The target is UPF0342 protein PRVXT_000759, from Proteinivoraceae.

Target sequence: MNVYDYAHKLVKAFKESDDYQQYKEVSEKIKSDSSSVKMLKDFRKKNFELQKLQMQGKEPSQEQMEQIQKLFETISLNKDIETFLMLEQRIGQTMSDIQKIIGDGIKLEFNPLEEEDASSQ

Starting nanobody, numbered sequentially along the chain: QVQLVESGGGSVQAGGSLRLSCAASGKHTSDYNFGWFRQAPGKEREGVAALNRIIGLTYYADSVKGRFTVSLDNAKNTVYLQMNSLKPEDTALYYCAAGHFGKGPLFSTSGAEYWGQGTQVTVSA

Here is the predicted structure of the unmutated complex.
Amino acid sequence: MNVYDYAHKLVKAFKESDDYQQYKEVSEKIKSDSSSVKMLKDFRKKNFELQKLQMQGKEPSQEQMEQIQKLFETISLNKDIETFLMLEQRIGQTMSDIQKIIGDGIKLEFNPLEEEDASSQ
Amino acid sequence: QVQLVESGGGSVQAGGSLRLSCAASGKHTSDYNFGWFRQAPGKEREGVAALNRIIGLTYYADSVKGRFTVSLDNAKNTVYLQMNSLKPEDTALYYCAAGHFGKGPLFSTSGAEYWGQGTQVTVSA
């Protein structure tokens, strides 16, 4: 069995996990409800604005912090959105963990483009 | 239930650095946001830094901005507080706290459901 066969088995195992199956189920519920879709879109848009501020080294204003808190209060009233965001975070973490396992285990030793600094000498 | 264990405290001279760790364990730790708090003798517990893992928001008290950095290692379920350019005024017992993500960022003790035992940081002049 080659590495590509094992990669397909990994995908199969991932798709059979409880978290992935629940994620797919709740995603379908959200897609079928225009109010839930709008709420998720509003959350995504606000999140993008905040990430932009942090990349610029800026802090959220007091008004933006109040809007974030209100948004989380609203999300906590919509069980499907709350569940979706939680599962998305869990799945993202699992994918990151797998990437790290692969990267740590298959660390390429030689990189001729890498420059040594004086302190490493 | 979530258990929080802080480490990395100690004594350092002013201008020095320390890195605090908070290892989280228990059920569904990925559902929680984390924050660092501190309490100096005779003072109320105050928020130092917070991290919301759903939106990636970090927040810092004005007194530590530019000197402290909070980060999360999701694989280890460990929150770090990198403390640089330490001052005697930073001397305190430092606490890690966790609260369910639905409570929003941990800007204050509101929303904190679990607390660690704390780790002492002492900065001498």
């Amino acid at each position: 069995m080659n590495v590509y066969d094992y990669a397909h088995k990994l995908v199969k195992a991932f798709k059979e996990s409880d978290d992935y199956q629940q994620y797919k189920e709740v995603s379908e519920k959200i897609k079928s409800d225009s109010s839930s879709v709008k709420m998720l879109k509003d959350f995504r848009k606000k999140n993008f604005e905040l990430q932009k501020l942090q990349m610029q080294g800026k802090e959220p204003s007091q008004e933006q912090m109040e809007q974030i808190q209100k948004l989380f209060e609203t999300i906590s009233l919509n069980k499907d959105i709350e569940t979706f965001l939680m599962l998305e975070q869990r799945i993202g973490q699992t994918m990151s963990d797998i990437q790290k396992i692969i990267g740590d285990g298959i660390k390429l030793e030689f990189n001729p483009l890498e420059e040594e600094d004086a302190s490493s000498q | 239930q979530v258990q929080l264990v802080e480490s990395g405290g100690g004594s350092v001279q002013a201008g020095g650095s320390l890195r605090l760790s908070c290892a989280a364990s228990g059920k569904h730790t990925s559902d929680y946001n984390f924050g660092w708090f501190r309490q100096a003798p005779g003072k109320e517990r105050e928020g130092v830094a917070a991290l919301n893992r759903i939106i990636g928001l970090t927040y810092y008290a004005d007194s530590v901005k530019g000197r402290f950095t909070v980060s999360l290692d999701n694989a280890k379920n460990t929150v770090y507080l990198q403390m640089n350019s330490l001052k005697p005024e930073d001397t305190a017992l430092y606490y890690c706290a966790a609260g369910h993500f639905g409570k929003g960022p941990l800007f204050s003790t509101s929303g904190a459901e679990y607390w660690g035992q704390g780790t002492q940081v002492t900065v001498s002049a």

All structures and outcomes here are predictions from a structural model, plausible but unverified by experiment.

## Trial 1: CDR1

Is the binder edit D31->Y a gain or a loss for predicted binding?

Result: Seemingly a loss against the parent, the best design so far. D31 rests against target M86 and forms a salt bridge with R90. Tyrosine cannot pair charges this way, which may be why the variant finds no reliable placement.

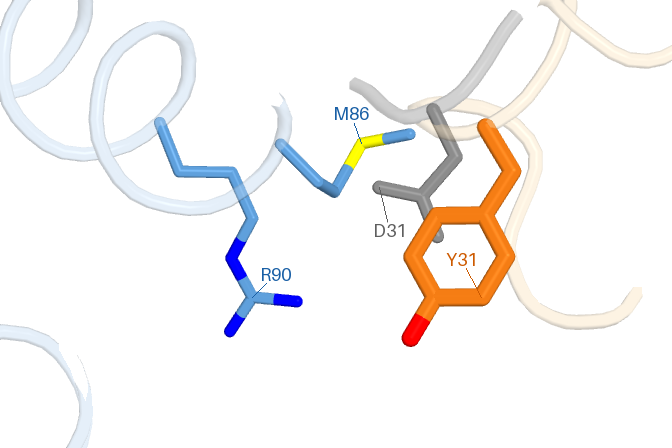
D31->Y by target M86 and R90, with the old side chain gray, the new one orange and target residues blue. Here and below, any dashes link polar atoms that lie close in one sampled model; the text counts only contacts that most of the models share.

## Trial 2: CDR2 and CDR3

Are R53->L, I54->T and F101->N together affinity-enhancing, affinity-reducing or affinity-neutral?

Result: Affinity-neutral, by prediction; the parent stays. T54 gives up target F43 for F72, and N101 leaves E82. Both hydrogen-bond to target Q89, which L53 also touches. New polar bonds may offset the lost hydrophobic bulk.

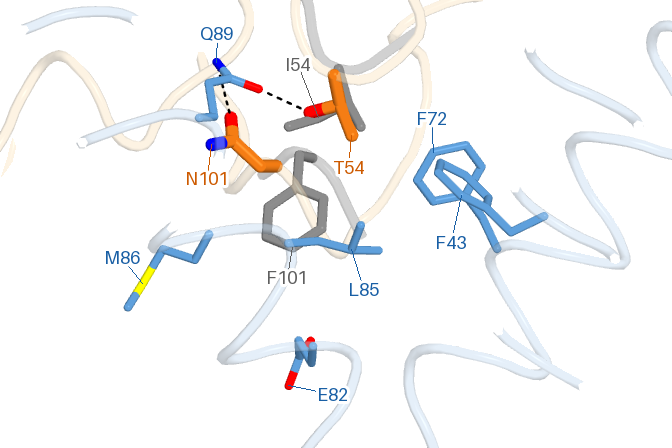
I54->T and F101->N among target F43, F72, E82 and Q89.

## Trial 3: CDR2 and CDR3

Should a binder with R53->K, F101->Y and G102->P take priority?

Result: No particular reason; predicted binding holds level and the parent stays. Y101 keeps target M86 but loses E82, while P102 settles against F72 and E82. K53 remains peripheral.

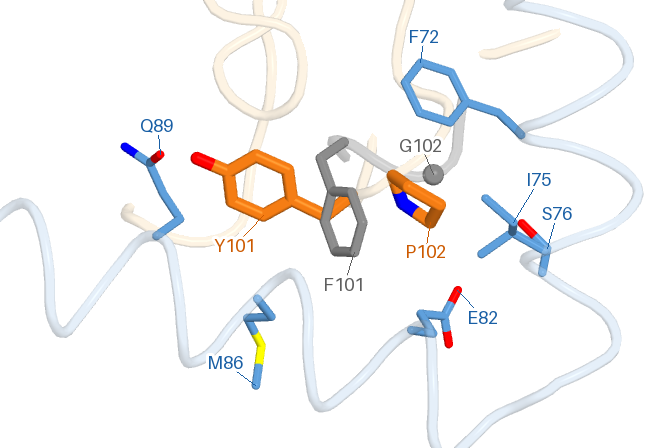
F101->Y and G102->P near target F72, E82 and M86.

## Trial 4: CDR3

Would you expect a gain or a loss from S110->E?

Result: Seemingly neither, so the parent stays. Neither side chain makes lasting contact with the target, leaving the added charge without an evident partner.

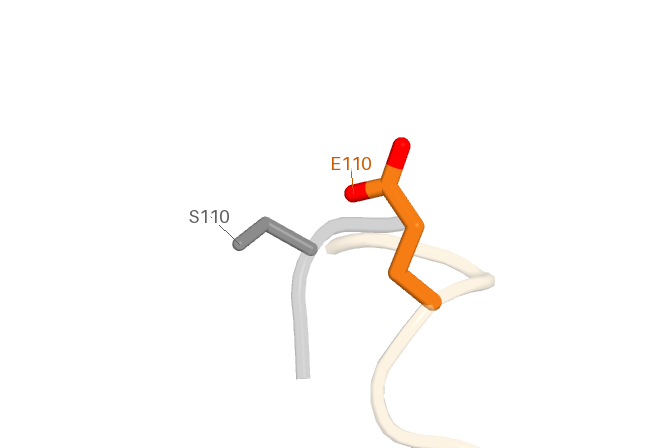
S110->E, with no target residue close enough to draw.

## Trial 5: CDR3

How would you categorise the effect of G102->R on affinity?

Result: Predicted to be affinity-enhancing, and this becomes the parent. Glycine only grazes the target, whereas arginine lies against E82, where a long, positive side chain plausibly suits the acid. Binder R53 and N74 also gain hydrogen bonds to target Q93, though binder I54 leaves F43 and Q89.

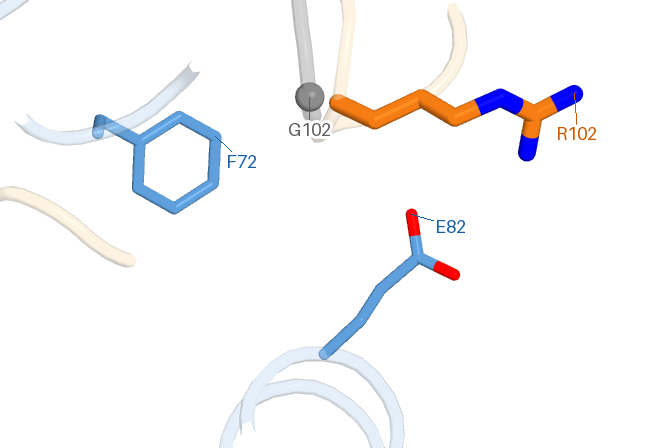
G102->R beside target F72 and E82.

## Trial 6: CDR2

Is a variant with I55->V and L57->I worth prioritizing?

Result: No; predicted binding falls, and both edits are dropped. The shorter V55 loses target F72 and the backbone hydrogen bonds to N47 and Q51, while I57 loses Q51. Both stay hydrophobic, so length and branching probably matter here.

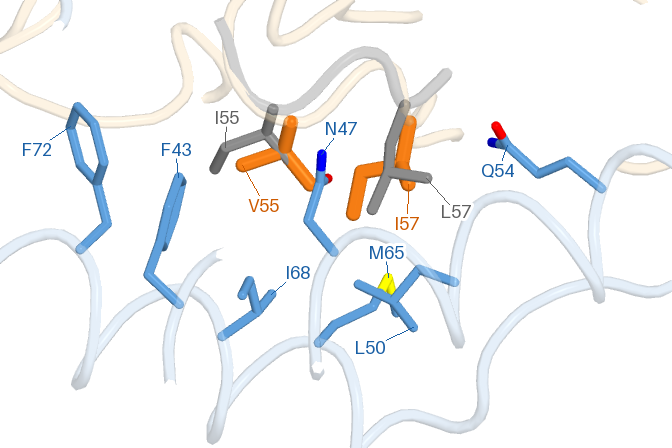
I55->V and L57->I among target F43, N47, L50 and F72.

## Trial 7: CDR3

Does P105->E look like a gain or a loss?

Result: A predicted loss, so proline stays. P105 touches target Q69, but glutamate finds no steady partner. Binder F101 also loses target E82 and M86, suggesting that the rigid proline helps shape the loop.

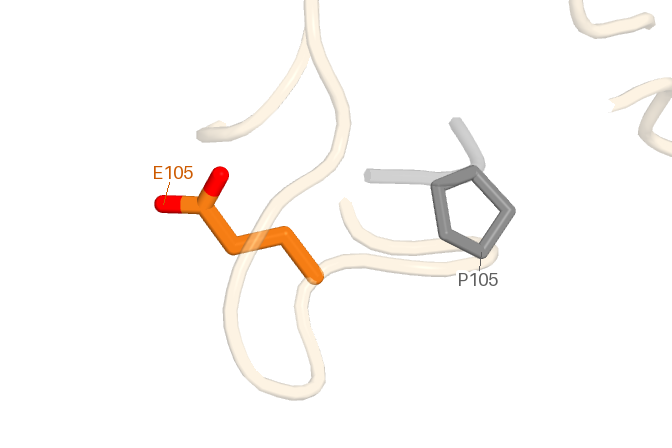
P105->E, with the old binder laid onto the new pose and no target residue close enough to draw.

## Trial 8: CDR2

Do R53->Q, G56->Y and T58->K together enhance affinity, reduce it or leave it alone?

Result: They are computed to be affinity-neutral, and none is kept. Y56 adds contact with target Q51 and a hydrogen bond to Q89. In exchange, Q53 loses the bond to target Q93, and K58 keeps only its backbone bond to Q54.

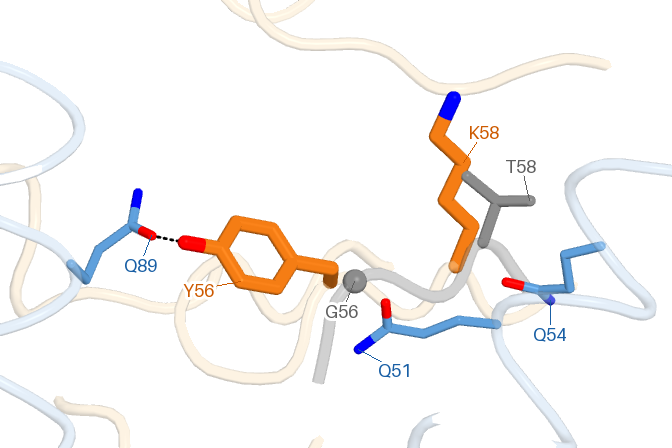
G56->Y and T58->K near target Q51, Q54 and Q89.

## Trial 9: CDR2 and CDR3

Should I54->L, R102->K and G104->R go on the priority list?

Result: No; predicted binding falls sharply and the parent stands. In the parent, I54 meets target F72 and L85, R102 meets E82, and G104 skims Q69. The variant has no dependable binding position, so the contacts cannot single out a culprit.

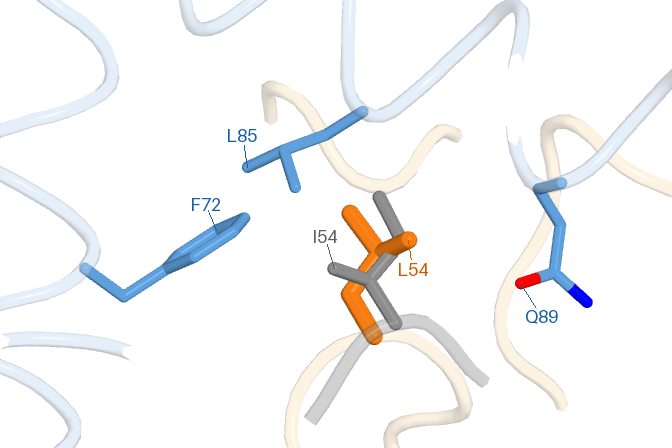
I54->L beside target F72, L85 and Q89.

## Trial 10: CDR2 and CDR3

In your view, are N52->H and A112->Y a gain or a loss?

Result: A large predicted gain, and both enter the parent. N52 only brushes target Q69, while the histidine ring sits against F72, plausibly a good match between aromatic rings. Position 112 has no steady target contact before or after. H52 offers the more visible explanation, but neither edit is tested alone.

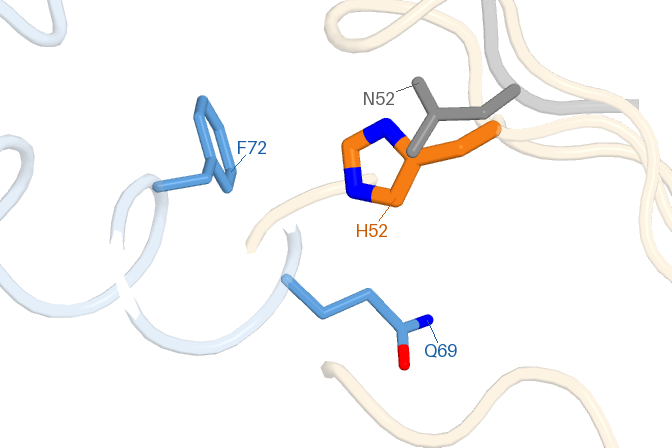
N52->H near target Q69 and F72.

## Trial 11: CDR3

Is R102->W affinity-enhancing, affinity-reducing or affinity-neutral?

Result: Affinity-reducing in the model, so arginine stays. In this parent, R102 forms a salt bridge with target E82. Tryptophan touches E82 and M86 but forfeits that bridge, and binder F101 loses E82. Bulk seems a poor substitute for the charge pair.

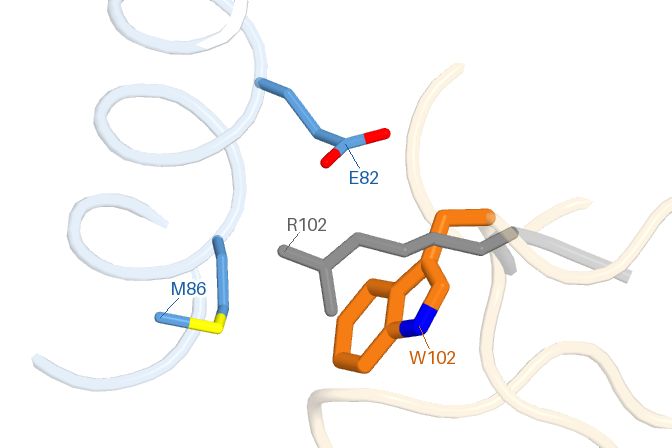
R102->W beside target E82 and M86.

## Trial 12: CDR2 and CDR3

Would you prioritize L57->I with F101->T?

Result: No; expected binding drops and the parent stays. I57 loses target M65. F101 lies against target F72, E82 and M86, whereas the small threonine hardly reaches F72 and M86. Either loss could contribute.

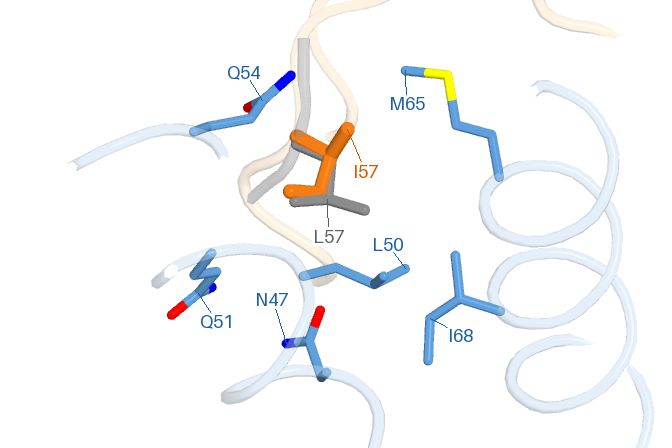
L57->I among target L50, Q51, Q54 and M65.

## Trial 13: CDR1, CDR2 and CDR3

Do D31->S, L57->R and L106->E add up to a gain or a loss?

Result: A large predicted loss, with no credible placement; none is kept. Serine removes the charge that pairs with target R90, and arginine puts a charge where L57 meets target L50 and M65. Both are plausible causes, while L106 had only grazed target Q69.

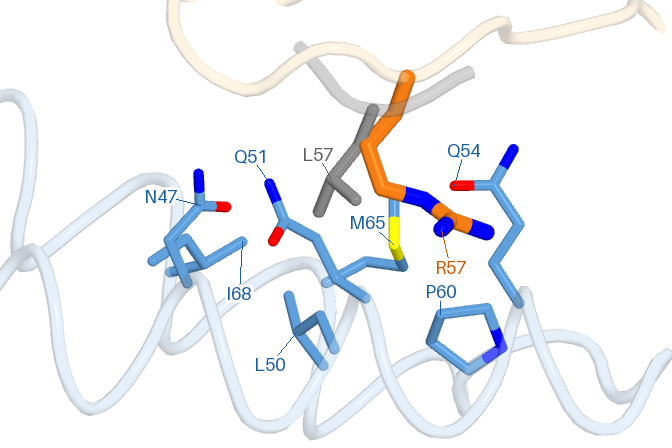
L57->R among target L50, Q51, Q54 and M65.

## Trial 14: CDR1

Which affinity category fits H28->Y?

Result: Affinity-neutral, as modelled; the parent stays. Both rings lie against target R90 and no other contact changes, so either appears to serve.

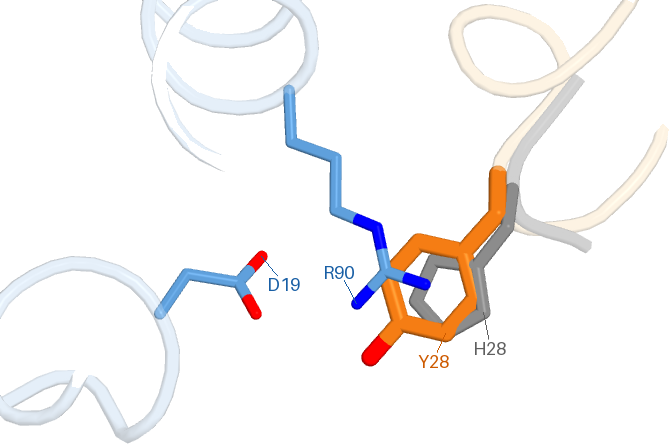
H28->Y near target D19 and R90.

## Trial 15: CDR2 and CDR3

Do I54->W and R102->Y deserve priority?

Result: No; predicted binding drops steeply, and both are discarded. The variant cannot be placed with confidence. Tryptophan may crowd the spot I54 fills between target F72, L85 and Q89, and tyrosine cannot keep the salt bridge to E82.

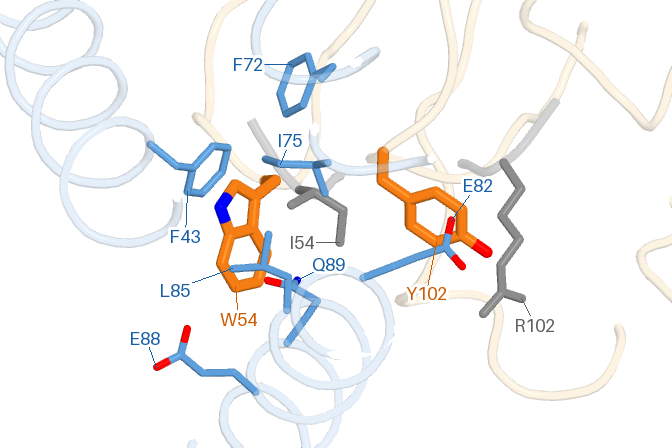
I54->W and R102->Y among target F72, E82, L85 and Q89.

## Trial 16: CDR1 and CDR2

Would you call S30->Y, D31->E and Y59->F a gain or a loss?

Result: A predicted loss, leaving the parent in place. E31 keeps the salt bridge to target R90, and F59 keeps M65 and Q69. Y30 trades target Q89 for a hydrogen bond to R90, while binder H28 loses R90. That rearrangement may be costly, but the contacts do not settle the cause.

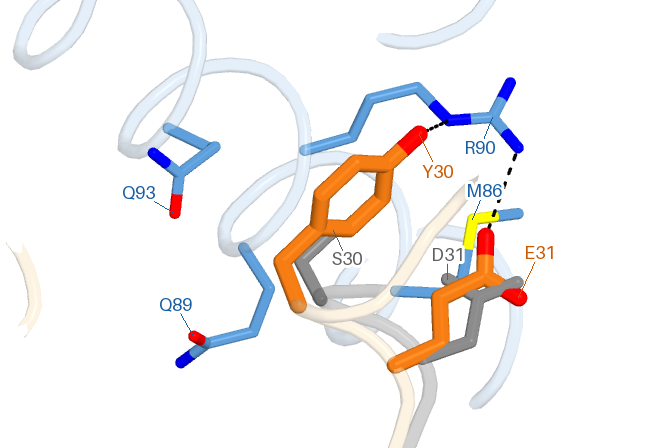
S30->Y and D31->E near target M86, Q89, R90 and Q93.

## Trial 17: CDR1 and CDR2

How would you classify H28->Y, R53->Q and I55->L together for affinity?

Result: Affinity-enhancing, by prediction, and all three are kept. Q53 hydrogen-bonds to target Q89, which arginine only skimmed. L55 loses target Q69 but retains F43, I68, F72 and the backbone bonds to N47 and Q51. Y28 still meets target R90. Since H28->Y alone was neutral, the CDR2 edits are the likelier contributors, though neither is isolated.

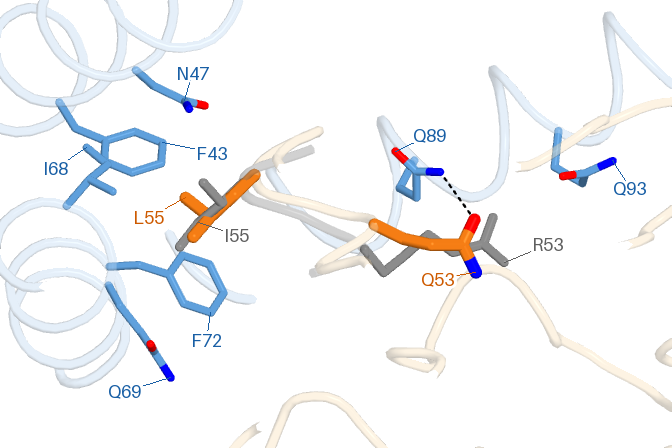
I55->L and R53->Q among target F43, I68, F72 and Q89.

## The final design

The best design carries H28->Y, N52->H, R53->Q, I55->L, G102->R and A112->Y, and is predicted to bind far better than the start.

Final sequence: QVQLVESGGGSVQAGGSLRLSCAASGKYTSDYNFGWFRQAPGKEREGVAALHQILGLTYYADSVKGRFTVSLDNAKNTVYLQMNSLKPEDTALYYCAAGHFRKGPLFSTSGYEYWGQGTQVTVSA

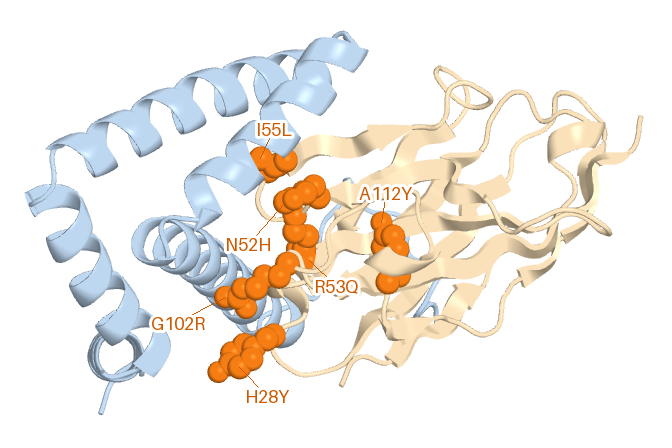
The final complex, with the target pale blue, the binder pale orange and side chains that differ from the start as orange spheres.

## What this target wants

The predictions favor a hydrophobic centre supplied mainly by CDR2. Binder H52, I54, L55 and F101 surround target F72, with L55 also reaching F43 and I68, and L57 covering L50 and M65. Leucine at 55 and 57 and rings at 52 and 101 feature in the best design.

Around that centre, they favor matched charges: an acid at binder 31 for target R90, and arginine at 102 for target E82, despite the like charge of nearby K79. Binder Q53 and T58 add hydrogen bonds to target Q89 and Q54, and either histidine or tyrosine serves at binder 28.

The clearest things to avoid, each tested alone, are tyrosine at 31, tryptophan at 102 and glutamate at 105. Combined edits also caution against leucine or tryptophan at 54, valine at 55, isoleucine or arginine at 57, and threonine at 101, though their individual effects remain uncertain.